# Side-chain swaps in a minibinder against a DUF305 protein

The target is a DUF305 domain-containing protein from an unclassified Phenylobacterium.

Target sequence: MHDMAQKTMDMQTKDRAELDKWVQAHAGEQGGQANPFAEMEATMSQKMMAATGANADQTWARKMIEHHQGSIDMSKRVLQDAKDPEIRRMAQKTIDMQTKEIAELQSKLGG

Starting binder sequence: MEELLERMLAALDDEEEKEELRRLFRRKSRKYSPGILRFLAFNFEVEMEYGKYKGGPSFEDFARILERL

Predicted complex (target, then binder):
Amino acid sequence: MHDMAQKTMDMQTKDRAELDKWVQAHAGEQGGQANPFAEMEATMSQKMMAATGANADQTWARKMIEHHQGSIDMSKRVLQDAKDPEIRRMAQKTIDMQTKEIAELQSKLGG
Amino acid sequence: MEELLERMLAALDDEEEKEELRRLFRRKSRKYSPGILRFLAFNFEVEMEYGKYKGGPSFEDFARILERL
């Protein structure tokens, strides 16, 4: 109970300001430098903004799921395009790890 | 490149970690394409935020991985 309350308070304190900054940073990826992930980031940002739940903890979890999915999508693109074996290993590890993290987040939503 | 670094720095609270990240990221930005750097930055942002909630990986874990790249 204390641990859960502390996590909720930490999320609420940072969640509003940090989520807004985080979403704005990803939404601002139009520019002169080519961004091969621009469409993925825009889609992820839209899904994050729309993701809400019954309370702050569920809203956070739903937004984090969308954030994780965006990262997995990028990693899959990296795995297709990158030649560097260390980068490819990191992309594969990211997919594996963040897929498990999504399952954890979904479990907390009461699935 | 500077906007990517700024985003990553915003994910950190500790000034010593911010200094370390500046050094590492600028060194790696010479080695990797903008696309790869963006992938690394996005991965970093997701893991730092999830780690705060879950009590999981720290900046040190990411820095160790980045140093090896």

All structures and effects on binding described here are computed, not measured.

## Round 1: V46H

V46H is predicted to weaken binding. In the starting design, V46 on the binder's third helix rests against target H67 and H68. With histidine there, the binder cannot be placed reliably, so its new contacts are unknown. A larger, polar ring may fit poorly in a space that suits compact valine. The starting sequence remains the working design.

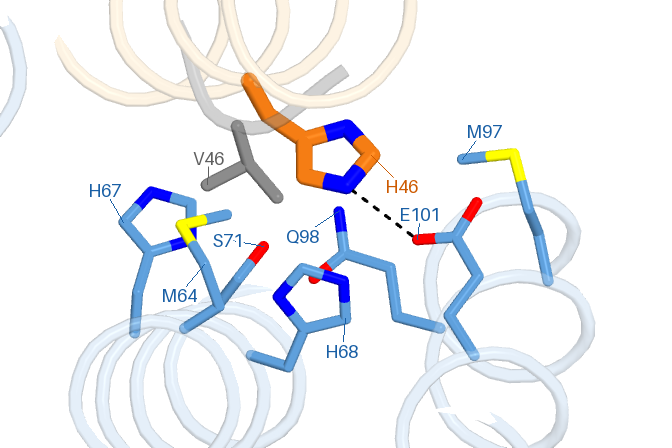
V46H near target H67, H68 and Q98, with the old side chain in gray, the new one in orange and target residues in blue. Here and below, any dashes link polar atoms that lie close in one sampled model; the text counts only contacts that most of the models share.

## Round 2: F39W

Predicted binding is essentially unchanged by F39W. Binder F39, on helix 3, occupies a largely hydrophobic pocket formed by target F37, S75, V78, M90 and A91. Tryptophan keeps these neighbors, reaches target M74 and I87, and hydrogen-bonds to S75, while binder Y50 loses contact with target M64. The pocket appears to accept a larger aromatic ring without net benefit, and F39 is retained.

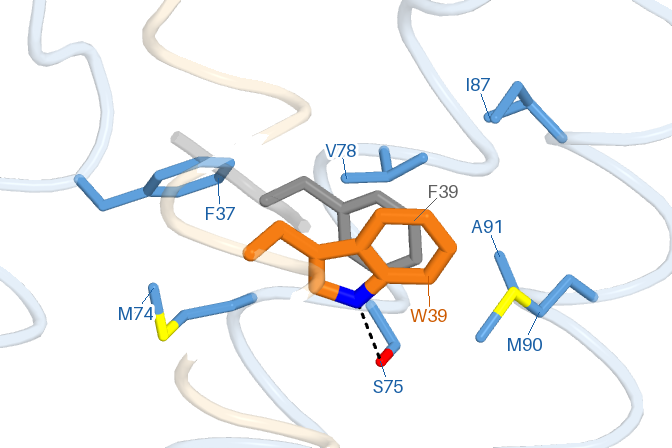
F39W among target F37, M74, S75, V78, I87, M90 and A91.

## Round 3: E49F

The calculation disfavors E49F. Binder E49, on helix 3, lies against target M64. Phenylalanine might seem a natural partner for methionine, but the variant yields no dependable model of the complex. The rigid ring may be too bulky, or the lost carboxylate may matter; the contacts do not distinguish these possibilities. The swap is dropped.

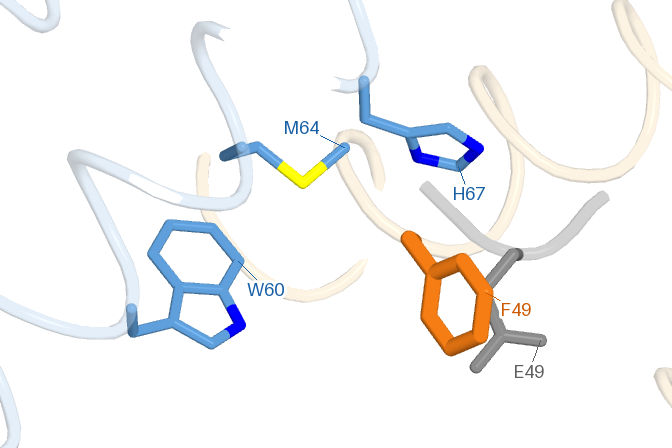
E49F beside target W60, M64 and H67.

## Round 4: Y50H

With Y50H, predicted binding is much weaker. Binder Y50, also on helix 3, contacts target M64, H68, E101 and L105 and forms a hydrogen bond with E104. The variant's placement on the target is uncertain. Histidine is shorter and more polar, so it probably cannot both fill this site and reach the hydrogen-bond partner. The working design keeps Y50.

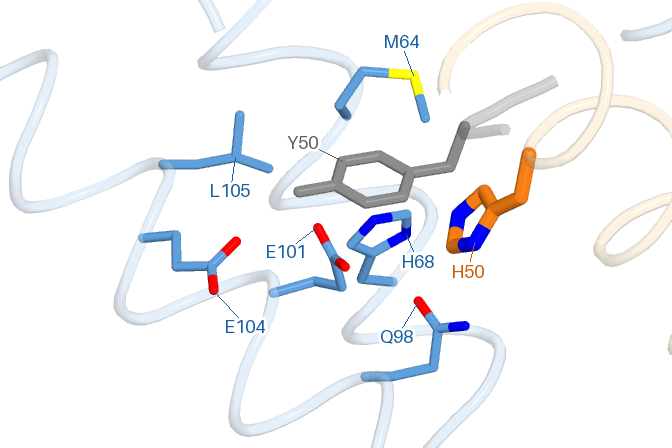
Y50H with target M64, H68, E101, E104 and L105.

## Round 5: E47R

E47R is predicted to strengthen binding. On helix 3, binder E47 contacts target M97 and hydrogen-bonds to Q98, but its negative charge sits close to target E101. Arginine only grazes target T94 and M97, and a hydrogen bond appears elsewhere between binder loop residue Y32 and target D84. Since arginine makes so little direct contact, relief of charge repulsion is a plausible source of the gain. E47R enters the working design.

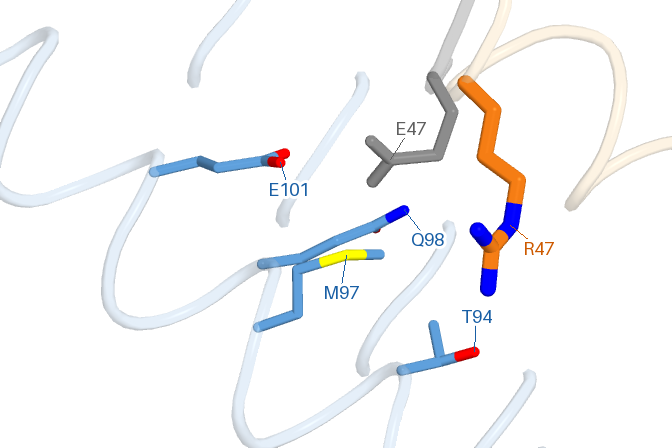
E47R near target T94, M97, Q98 and E101.

## Round 6: R38M

The predicted effect of R38M is neutral. In the working design, R38 on helix 3 contacts target N35 and F37, with a hydrogen bond to N35 and a salt bridge to E41. Methionine gives up the polar interactions and settles against target F37 and A38. The binder also shifts, and its R7, on helix 1, pairs with target E41, which may compensate for the lost salt bridge. R38 stays.

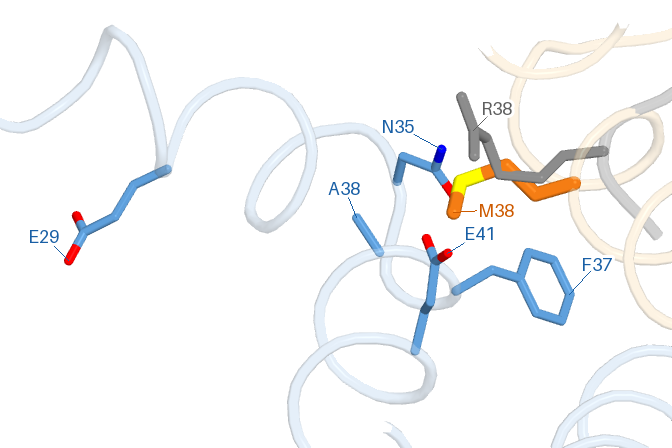
R38M alongside target N35, F37, A38 and E41.

## Round 7: V46L

V46L has a negative predicted effect. Leucine preserves the binder valine's contacts with target H67 and H68 and extends to M64 and Q98, yet touching more of the target does not help. Together with V46H, this suggests that the site prefers a compact side chain, even when the larger alternative is hydrophobic. The swap is not adopted.

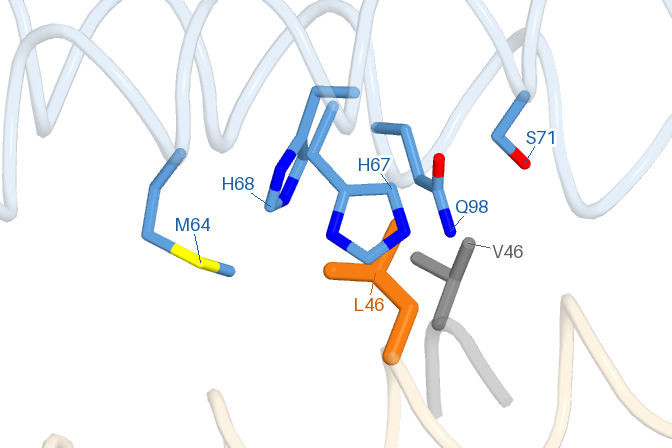
V46L against target M64, H67, H68 and Q98.

## Round 8: F39H

F39H is strongly disfavored by the calculation. The working design has F39 enclosed by target M74, S75, V78, M90 and A91, whereas the histidine variant has no trustworthy bound arrangement. Given that tryptophan is tolerated, the likely problem is burying a smaller, more polar ring among mostly nonpolar side chains. Phenylalanine is kept.

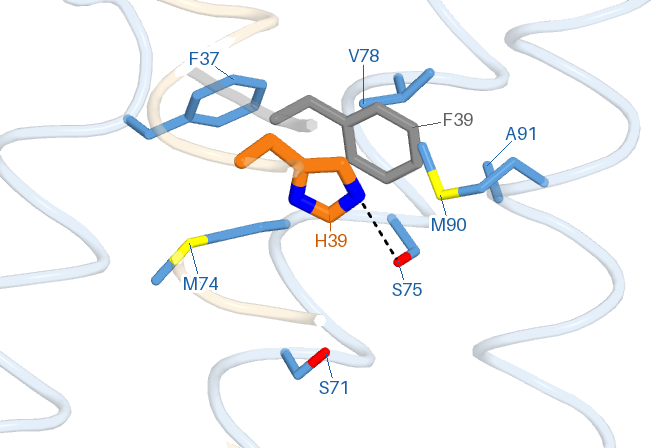
F39H surrounded by target M74, S75, V78, M90 and A91.

## Round 9: I65E

Predicted binding is stronger with I65E. Binder I65, on helix 4, leans on target M90, while glutamate makes only light contact with target M90 and K93. An acidic side chain near that lysine may offer an attraction that outweighs the reduced hydrophobic contact, although such sparse contacts do not establish this. Binder N43 also loses its contact with target M90. I65E is carried forward with E47R.

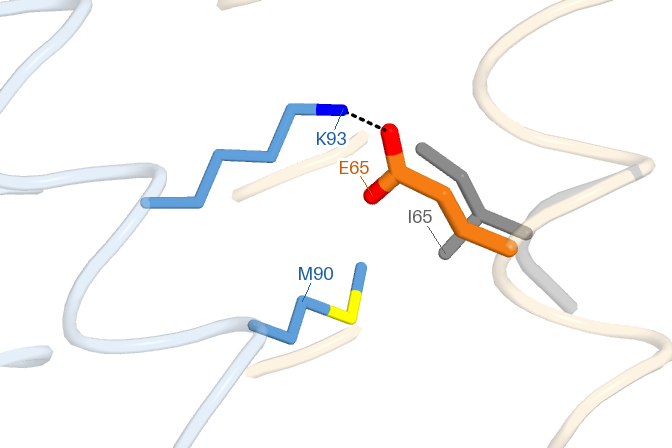
I65E next to target M90 and K93.

## Round 10: K54Y

K54Y is predicted to weaken binding. Binder K54, on helix 3, forms a salt bridge with target E104, which tyrosine trades for contacts with target W60, L105 and K108. Elsewhere, binder E45 gains a hydrogen bond to target H26, and binder V46 and P57 meet target M64 and M97, respectively. Binder F42 loses target G70, and binder Y53 loses target K108. The charge pair seems to be worth more than the added packing, and K54 remains.

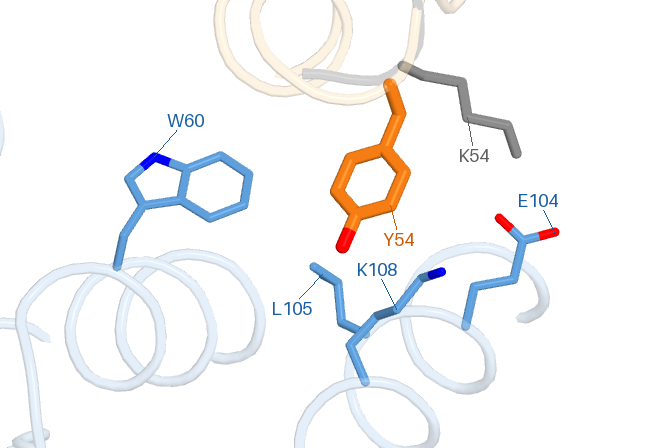
K54Y near target W60, E104, L105 and K108.

## Round 11: F42T

The calculation favors F42T. Binder F42, on helix 3, spans target M44, H67, G70, S71 and M74, of which threonine retains M44, S71 and M74. Around it, binder R7 gains a salt bridge to target E41, binder V46 reaches target Q98, and binder R38 exchanges its interactions with target N35 for contact with A38. The smaller side chain may let the helix seat more comfortably. F42T joins the working design, now E47R/I65E/F42T.

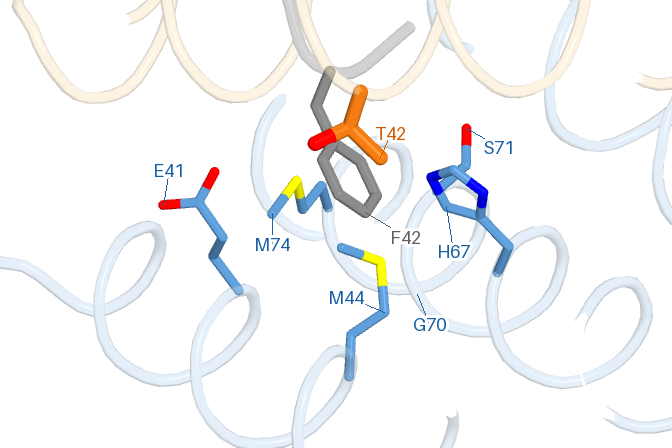
F42T facing target M44, H67, G70, S71 and M74.

## Round 12: E45W

For E45W, the predicted effect is negative. Binder E45, on helix 3, only brushes target H67. Tryptophan makes fuller contact with that histidine, while binder R47 loses its contact with target M97. The bulky ring may disturb the seating of the helix, but these small changes do not clearly explain the result. E45 is retained.

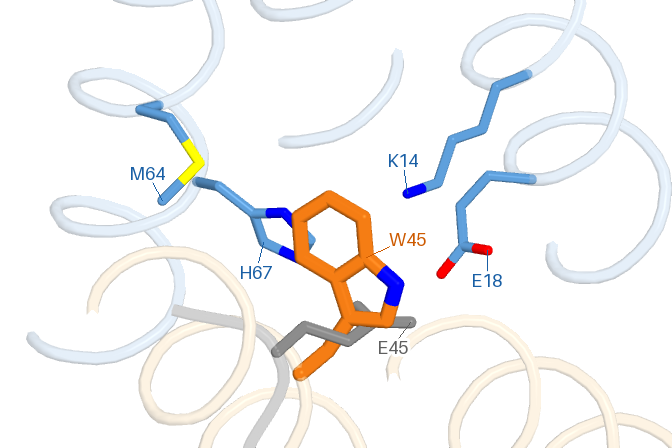
E45W with target K14, E18, M64 and H67.

## Round 13: R47D

R47D is predicted to weaken binding greatly. Binder R47 now rests on target M97, despite lying near the positive charge of target K93. Aspartate hydrogen-bonds to target Q98 but returns a negative charge to the vicinity of E101. New contacts from binder N43 to target T94 and Q98, and from binder P57 to target M97, do not make up the loss. This supports the charge repulsion inferred in round 5, and R47 stays.

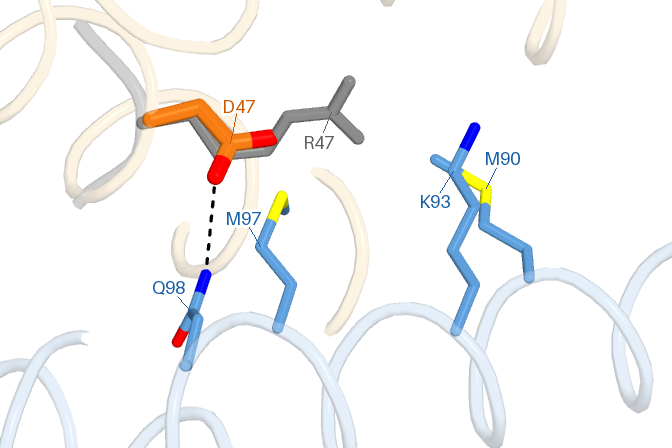
R47D beside target K93, M97 and Q98.

## Round 14: R47Y

Predicted binding is weaker with R47Y. Tyrosine removes the like-charge pairing with target K93 but only skims target M97 and Q98. Binder N43 gains contact with target T94 and a hydrogen bond to Q98, while binder F39 loses target M90 and binder R68 approaches the similarly charged target R89. Avoiding an acid at binder position 47 is apparently only part of the benefit; arginine may also complement target E101 at a distance. The swap is discarded.

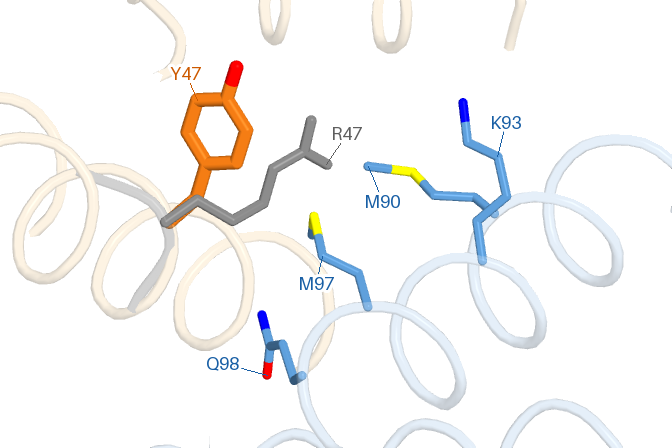
R47Y near target M90, K93, M97 and Q98.

## Round 15: F39L

F39L is disfavored by the calculation. Binder F39 contacts target F37, M74, S75, V78, I87, M90 and A91, whereas leucine reaches only M74, V78 and M90. The binder moves: its E49 gains a hydrogen bond to target W60, but its R38 and F62 lose target F37 and M90, respectively. Read alongside the tryptophan and histidine results, this suggests that the pocket needs bulk as well as hydrophobicity. F39 is kept.

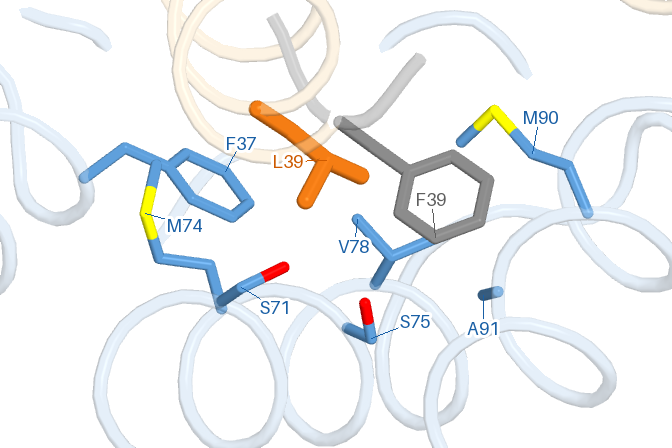
F39L amid target F37, M74, S75, V78, M90 and A91.

## Round 16: V46P

V46P has a strongly negative predicted effect. Binder V46 sits against target H67, H68 and Q98, and no reliable complex is obtained with proline. Although compact, proline lacks the backbone NH needed for helical hydrogen bonding and probably distorts the helix that carries most of the interface. Valine remains in place.

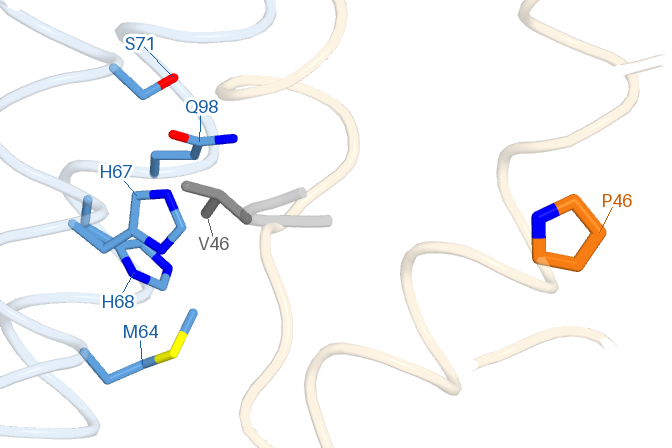
V46P, superimposed on the working design's pose, near target H67, H68 and Q98.

## Round 17: R68E

R68E leaves predicted binding about the same. Binder R68, on helix 4, has only marginal contact with target E86. Glutamate puts a like charge near that residue, and binder R47 loses contact with target M97. The lack of a clear penalty may reflect a peripheral position where solvent screens the charges. The swap is not carried forward.

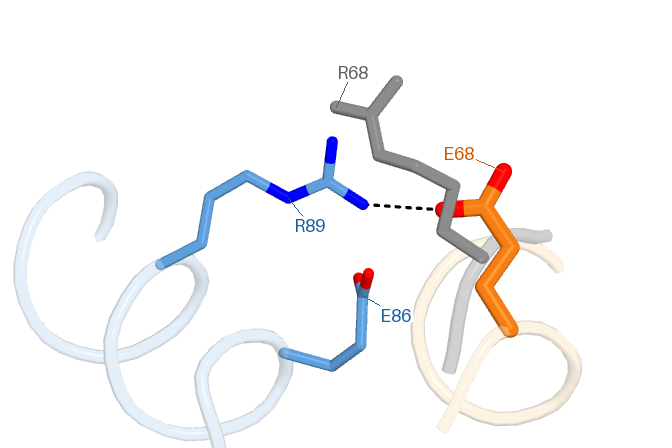
R68E next to target E86 and R89.

## Final design and interface preferences

The best design overall is F42T/E47R/I65E. Its predicted binding is much stronger than that of the starting design, and its interface is modelled with confidence.

Final binder sequence: MEELLERMLAALDDEEEKEELRRLFRRKSRKYSPGILRFLATNFEVRMEYGKYKGGPSFEDFARELERL

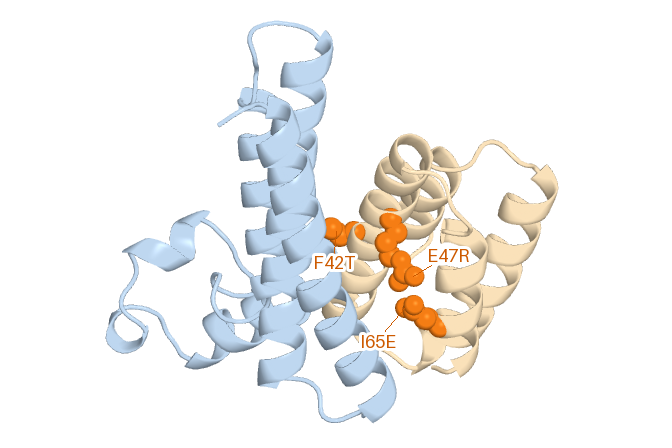
The final complex, with the target in pale blue, the binder in pale orange and the F42T/E47R/I65E side chains as orange spheres.

The predictions favor a binder whose third helix is anchored by large aromatic residues at positions 39 and 50. Phenylalanine, or equally tryptophan, at 39 fills the hydrophobic pocket around target M74, V78 and M90. Tyrosine at 50 combines contact with target M64, H68 and L105 with a hydrogen bond to E104. Between these anchors, compact side chains fare best: threonine at 42 against target M44, S71 and M74, and valine at 46 against target H67 and H68.

Around this core, the calculation prefers arginine at binder position 47, lysine at 54 to pair with target E104, and glutamate at 65, which forms a salt bridge with target K93 in the final model. Binder positions 38 and 68 tolerate the swaps tried.

The binder changes to avoid, according to the predictions, are histidine at either anchor, leucine at 39, an acid or tyrosine at 47, and proline or a larger residue at 46. Aromatic replacements for the charged residues at 45, 49 and 54 are also disfavored, even where they add contact with the target.